Interviewer: What chemical problem does this site on the EpsD family peptidyl-prolyl cis-trans isomerase from Sphingomonadaceae pose?

Designer: Its largely helical surface mixes exposed leucines and small residues with charged side chains. A binder has to cover the greasy parts while accommodating the charges. Every structure and binding effect here is a prediction; nothing has been made or measured.

Interviewer: The target sequence is: MALLLLAGCQKTPKGQVIAIVNGDEISIEQLSAEIRDIAVPDSMDRTQLRKAILQGLIDRHLEVEEARKRGLDKTPEFVLLKKRNEEELLASLLGEKVAATVPMPVDTEIRDYIYANPLQFARRQRLFMDQLAFAPPKNRASLSVLADAHSMDEAVAALQSIGIVPARGQGVIDTGQTEPGVARQLDEAPEGEPILLPQGDRLIVGVITRREPIAMPPAESRLAAGLAVRGATLLRESQAQVAAARSTAKISYEPGYEPEKAPAAK

The starting minibinder, our first baseline, is: MEEEEESEAEFEEALKYAMEFLKKELEENGSDLSDETLAWAIKALAEQFNPNKKSSRLRRAVRKLRKFWKKLRRR

Here is the predicted structure of the unmutated complex.
Amino acid sequence: MALLLLAGCQKTPKGQVIAIVNGDEISIEQLSAEIRDIAVPDSMDRTQLRKAILQGLIDRHLEVEEARKRGLDKTPEFVLLKKRNEEELLASLLGEKVAATVPMPVDTEIRDYIYANPLQFARRQRLFMDQLAFAPPKNRASLSVLADAHSMDEAVAALQSIGIVPARGQGVIDTGQTEPGVARQLDEAPEGEPILLPQGDRLIVGVITRREPIAMPPAESRLAAGLAVRGATLLRESQAQVAAARSTAKISYEPGYEPEKAPAAK
Amino acid sequence: MEEEEESEAEFEEALKYAMEFLKKELEENGSDLSDETLAWAIKALAEQFNPNKKSSRLRRAVRKLRKFWKKLRRR
């Protein structure tokens, strides 16, 4: 008598069934998981929210049943996407475990990062630029004609001499949001000097016309630096874990897929 | 690769750091904090990740930060 009641209570803590759809149970845990990801005003009636979300869960379940009846779960596209999504989830969960073992940045690390990166912080600036945009030429070496261009007019003439008709425009660059090497190049550039920069699948030649300081409050700087330090540490730890796994892995390639630089074998 | 895609884990860790930062700032500077501090946290997260892509992750993170900040300031 008491044995049966105790065993039942202890064995299934998975939660209350709140709906049954064609024999498949929907649990309060599933409902709670769906609610966690929704932005809800504090004033909203939570009972009505739960009921609305449950209807969405039911609708989705019925859609999945129809998709299975049509065999969509057996298509090559679904199989590959499911595998990718599963792999991404597992890699993400591993990353969370690694992050739990890594200490938060200390104040000295944050200060050192701010000091070492002036174009992100103390000397952060907005650079206004006159720009020439163009598709990369087939012969990239022909762009060497730009080496003798020391003004925008000379850069236009140089590009035209190799058959490029650039689109002229204006742009703005924030040194705190630009690749550090590019930011340094722009910071060091003389006024009026054309600078060749990549822009997606295109190139630009830019001349800085104005520089404006961007003031960063100390708290904002500490937050941005802390995020950067934490992110770099976690990336390094993740890369170390992958490198260790690769060192003992058996990897073989189909001809034509070998990397250009194979890892050293032991 | 022209654009880097952030992982869910990377984004969640950045959000966790921002929440701990806000908690520390409130504890140390409580009476002087404003909604501008929350705006700095949102800006820093957006700048850390690819801001040119539509990101449901960023919108969810902003919601979590606002809820966290509001709850924290009530104390």

What does Ala18Pro/Phe21Tyr/Lys70Arg do to it?

Designer: Computed binding goes down sharply, with no reliable pose. In the baseline's first helix, Ala18 grazes target Leu223 and Phe21 rests on Ala219, Arg222 and Leu223, while Lys70 pairs with target Asp42. Proline could disrupt that helix, though the substitutions aren't separated.

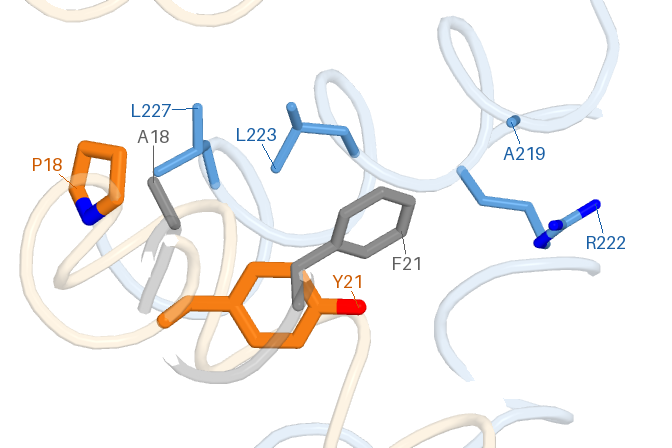
Ala18Pro and Phe21Tyr overlaid on the baseline pose near target Arg222 and Leu223, with old side chains gray, new ones orange and target residues blue. In every panel, a dashed line is a polar contact in that particular model; only those that persist from model to model count as bonds in the text.

Interviewer: And Phe21Ile/Lys43Arg?

Designer: Computed binding falls steeply, and the placement is uncertain. Isoleucine may not match the ring's reach toward target Leu223. Arginine keeps the charge that pairs Lys43 with target Glu220, but changes its geometry.

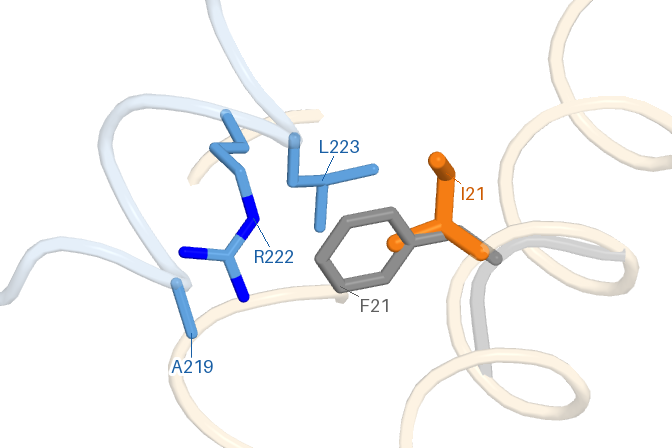
Phe21Ile overlaid on the baseline pose beside target Ala219, Arg222 and Leu223.

Interviewer: What about Leu33Lys/Trp40Ile?

Designer: Computed binding goes up, so this becomes the baseline. In the second helix, Trp40 covers target Pro217, Ala219 and Glu220; isoleucine keeps the latter two, and binder Lys43 now packs against Glu220. The smaller side chain may let the helix settle differently, although binder Phe21 loses Arg222 and Glu47 loses its hydrogen bond to Gln177. Position 33 has no lasting contact either way, but could contribute through the fold.

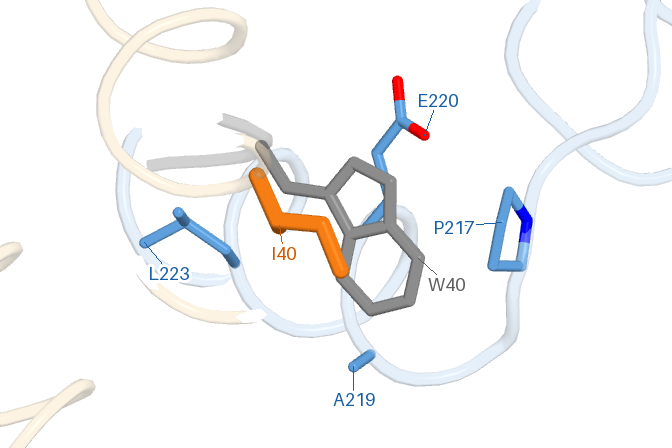
Trp40Ile near target Pro217, Ala219 and Glu220.

Interviewer: How does Lys24Arg/Glu25Ile/Lys64Tyr compare?

Designer: It sends computed binding far down, leaving no dependable pose. Binder Lys24 and Glu25 form salt bridges with target Asp107 and Arg222 respectively, and isoleucine cannot replace the second, a plausible cost. Lys64 has no regular partner.

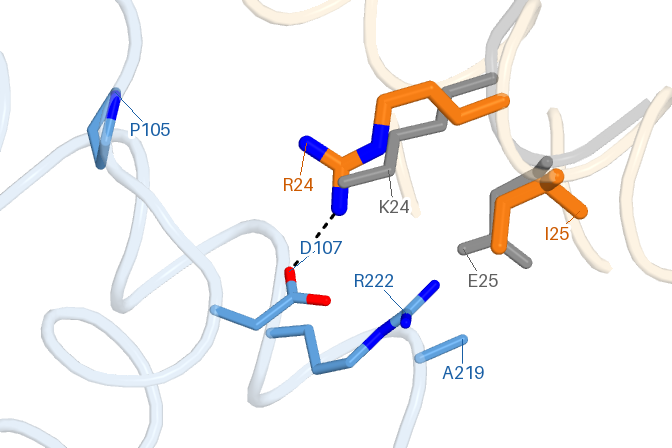
Lys24Arg and Glu25Ile near target Asp107 and Arg222.

Interviewer: What happens with Tyr17Glu/Glu47Gln?

Designer: Computed binding drops heavily, without a trustworthy pose. Binder Tyr17 lies against target Met104, Pro105, Leu223, Gly226 and Leu227, a nonpolar patch likely to suit glutamate poorly. Glutamine also removes the charge pairing Glu47 with target Arg124.

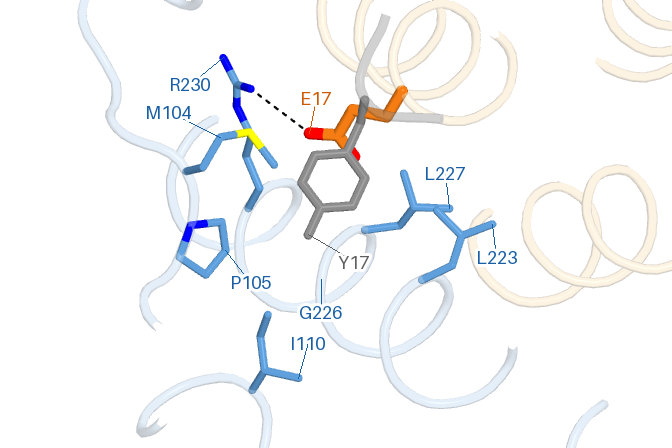
Tyr17Glu among target Met104, Pro105, Leu223 and Leu227.

Interviewer: And Glu47Asp/Arg63Gln/Lys70Tyr?

Designer: Computed binding goes down. Aspartate keeps the bridge to target Arg124 and adds a hydrogen bond to Gln177, but remains near the like-charged Glu220. Position 63 still only brushes target Ala39, and position 70 has no stable contact before or after. The cost may lie elsewhere: binder Lys24 loses Asp107, and Lys43 approaches the positive Arg124.

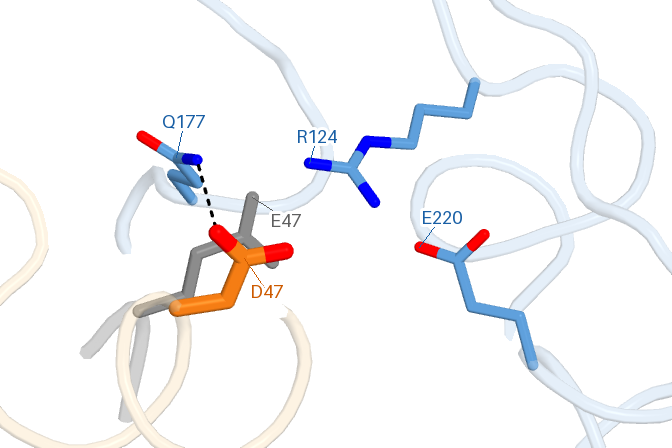
Glu47Asp with target Arg124, Gln177 and Glu220.

Interviewer: Where does Lys16Ala/Tyr17Asn/Glu25Asp lead?

Designer: To a large fall in computed binding and an unresolved pose. Small, polar asparagine probably cannot cover Tyr17's patch, and aspartate shortens the reach toward target Arg222. Binder Lys16 has no consistent contact to lose.

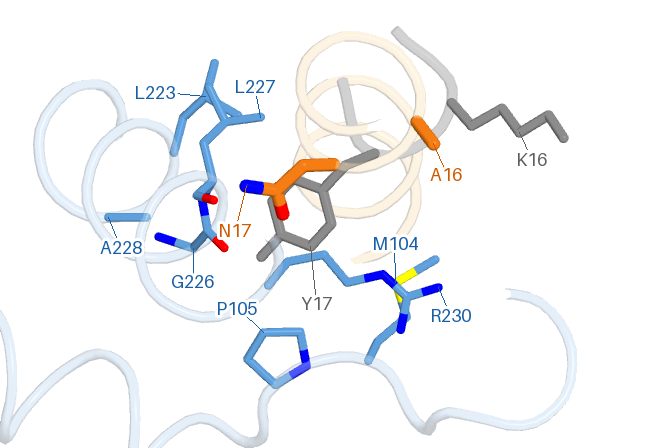
Tyr17Asn and Lys16Ala overlaid on the baseline pose near target Met104, Leu227 and Arg230.

Interviewer: What of Lys24Glu/Ala41Phe?

Designer: Computed binding goes down a long way, with no convincing pose. Glutamate would face target Asp107 with the same charge, while phenylalanine may crowd the spot where Ala41 just reaches target Leu223. Either could be responsible.

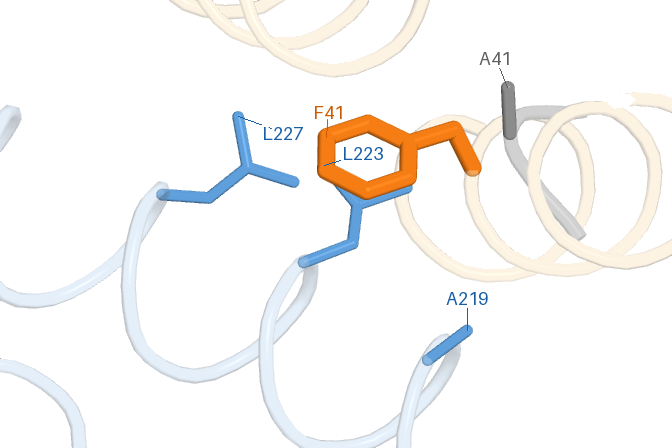
Ala41Phe overlaid on the baseline pose near target Ala219, Leu223 and Leu227.

Interviewer: How about Glu13Gln/Lys24Arg/Gln48Val?

Designer: The drop in computed binding is large. Binder Glu13 packs against target Ala99 and Leu234 and pairs with Arg230; glutamine keeps only Leu234. Arg24 skims Met104 instead of pairing with Asp107, and position 48 still grazes Leu227. The two lost salt bridges are the likeliest explanation.

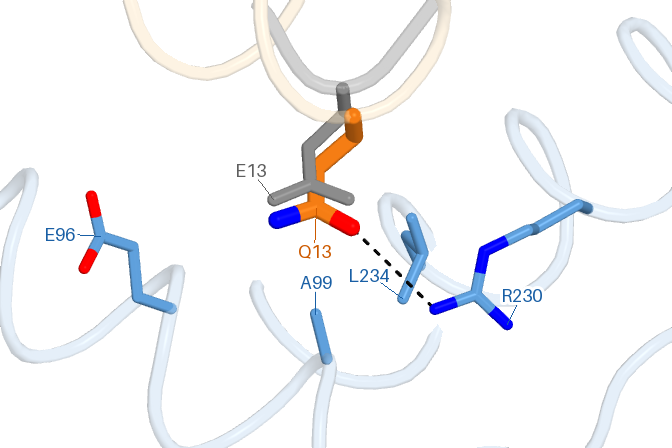
Glu13Gln near target Ala99, Arg230 and Leu234.

Interviewer: And Ala9Tyr/Tyr17Asp/Phe21Met?

Designer: Computed binding plunges, and no pose is credible. Both binder rings touching target Leu223 are gone, and aspartate brings charge to Tyr17's nonpolar patch. That could swamp any effect of enlarging Ala9, which only brushes target Ser92.

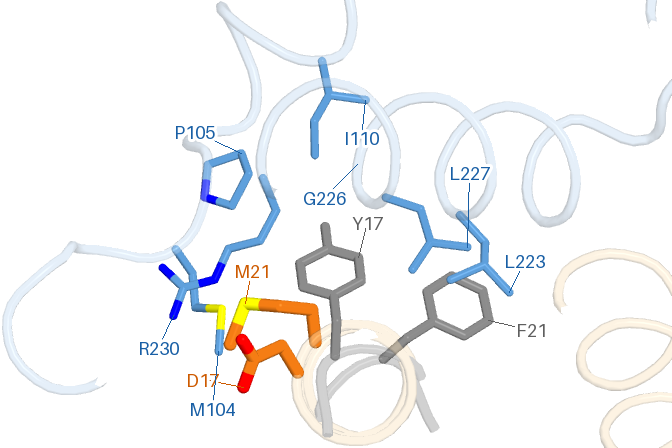
Tyr17Asp and Phe21Met overlaid on the baseline pose near target Met104, Leu223 and Leu227.

Interviewer: What does Glu47Tyr/Gln48Asp/Arg74His do?

Designer: It takes computed binding down severely, with the placement in doubt. Tyrosine cannot make Glu47's salt bridge to target Arg124, and aspartate would put a charge beside target Leu227. Binder Arg74 has no persistent contact.

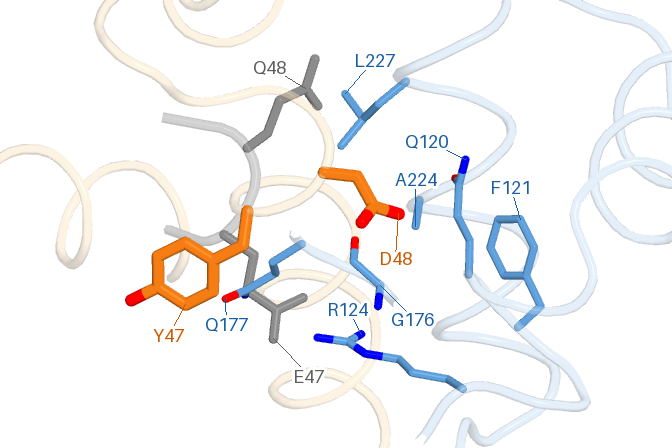
Glu47Tyr and Gln48Asp overlaid on the baseline pose near target Arg124, Gln177 and Leu227.

Interviewer: What about Ala18Ile/Leu38Tyr/Lys67Arg?

Designer: Computed binding goes up, and all three carry forward. Where Ala18 only grazes target Leu223, isoleucine packs against Leu227, and that hydrophobic contact may explain the gain. Position 38 still lacks a regular partner, and Arg67 gains only a glancing touch on target Val40. Binder Glu47 loses its bridge to Arg124, so that pairing appears dispensable here.

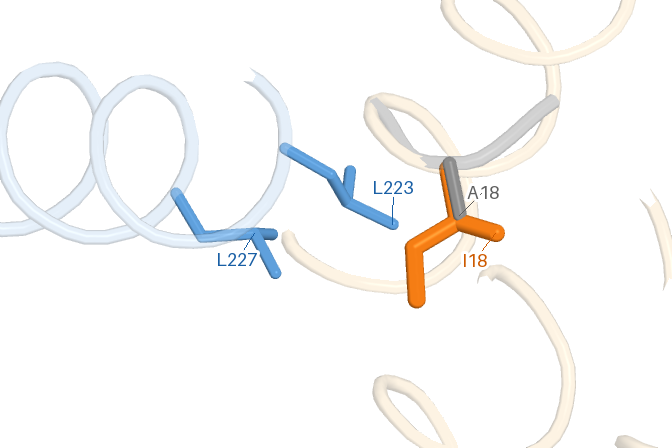
Ala18Ile beside target Leu223 and Leu227.

Interviewer: And Ala46Phe/Lys71Arg?

Designer: Computed binding stays about level, and the baseline stands. Neither position holds a contact before or after, though binder Gln48 settles against target Leu227. A bigger hydrophobic side chain seems to offer little without a surface to meet.

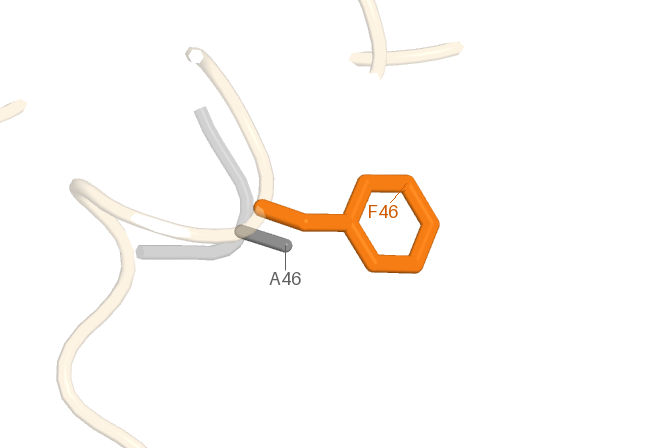
Ala46Phe, with no target residue close enough to draw.

Interviewer: How does Glu2Ser/Glu6Leu/Lys71Arg fare?

Designer: Computed binding goes down drastically, with no reliable pose. None of these binder positions has a lasting baseline contact, so the contacts don't explain it. Lys71Arg is tolerated in the previous variant, which tentatively points to the other two.

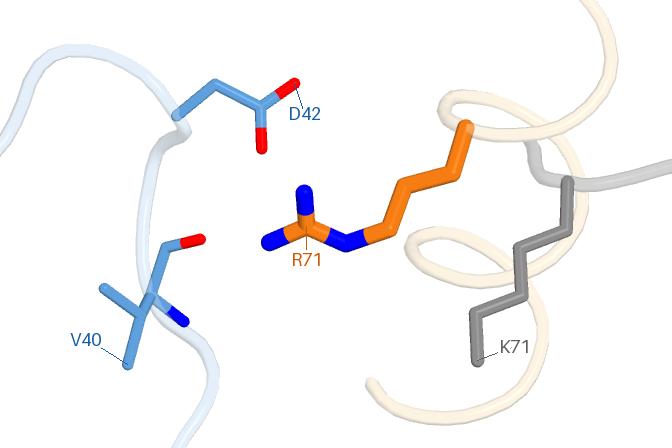
Lys71Arg overlaid on the baseline pose near target Val40 and Asp42.

Interviewer: And Glu6Met/Ala9Phe/Glu10Leu?

Designer: Up goes computed binding, giving a new baseline. Three first-helix positions without steady contacts now engage the target: Met6 meets Leu235, Phe9 lies over Gly95 and Ala99, and Leu10 meets Leu234. Extending the nonpolar face probably helps, though no single substitution can be credited. Binder Glu47 also regains Arg124, while Ile40 loses Ala219.

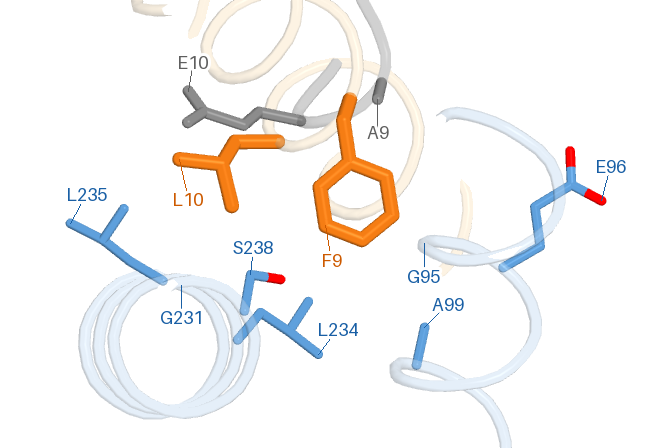
Ala9Phe and Glu10Leu near target Gly95, Ala99 and Leu234.

Interviewer: Which design comes out best overall?

Designer: That one, combining Leu33Lys/Trp40Ile, Ala18Ile/Leu38Tyr/Lys67Arg and Glu6Met/Ala9Phe/Glu10Leu. Its computed binding is far above the start's, and its interface is confidently predicted.

Its sequence is: MEEEEMSEFLFEEALKYIMEFLKKELEENGSDKSDETYAIAIKALAEQFNPNKKSSRLRRAVRKLRRFWKKLRRR

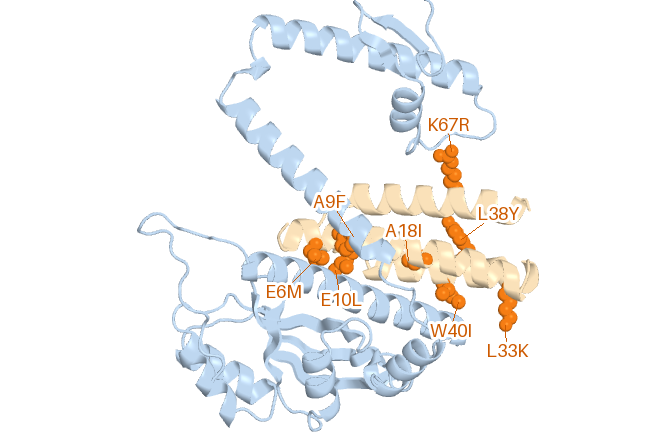
The final complex, with the target pale blue, the binder pale orange and side chains that differ from the start as orange spheres.

Interviewer: So what does this target want from a binder?

Designer: The predictions favor a long hydrophobic face on the first helix: Met6, Phe9 and Leu10 over target Leu235, Gly95, Ala99 and Leu234, then Tyr17, Ile18 and Phe21 around Met104, Leu223 and Leu227. The second helix adds Ile40 against target Glu220, a small Ala44 against Leu223 and Gln48 against Leu227.

Complementary charges border that face: binder Glu13 with target Arg230, Glu25 with Arg222, Lys43 with Glu220 and, less consistently, Glu47 with Arg124. Lys24 also seems worth keeping, although its bridge to Asp107 is absent from the final model.

Judging from substitutions made only in combination, the predictions argue against small polar or acidic residues at 17, replacing Phe21, proline at 18, bulk at 41, and neutralizing or reversing those bordering charges.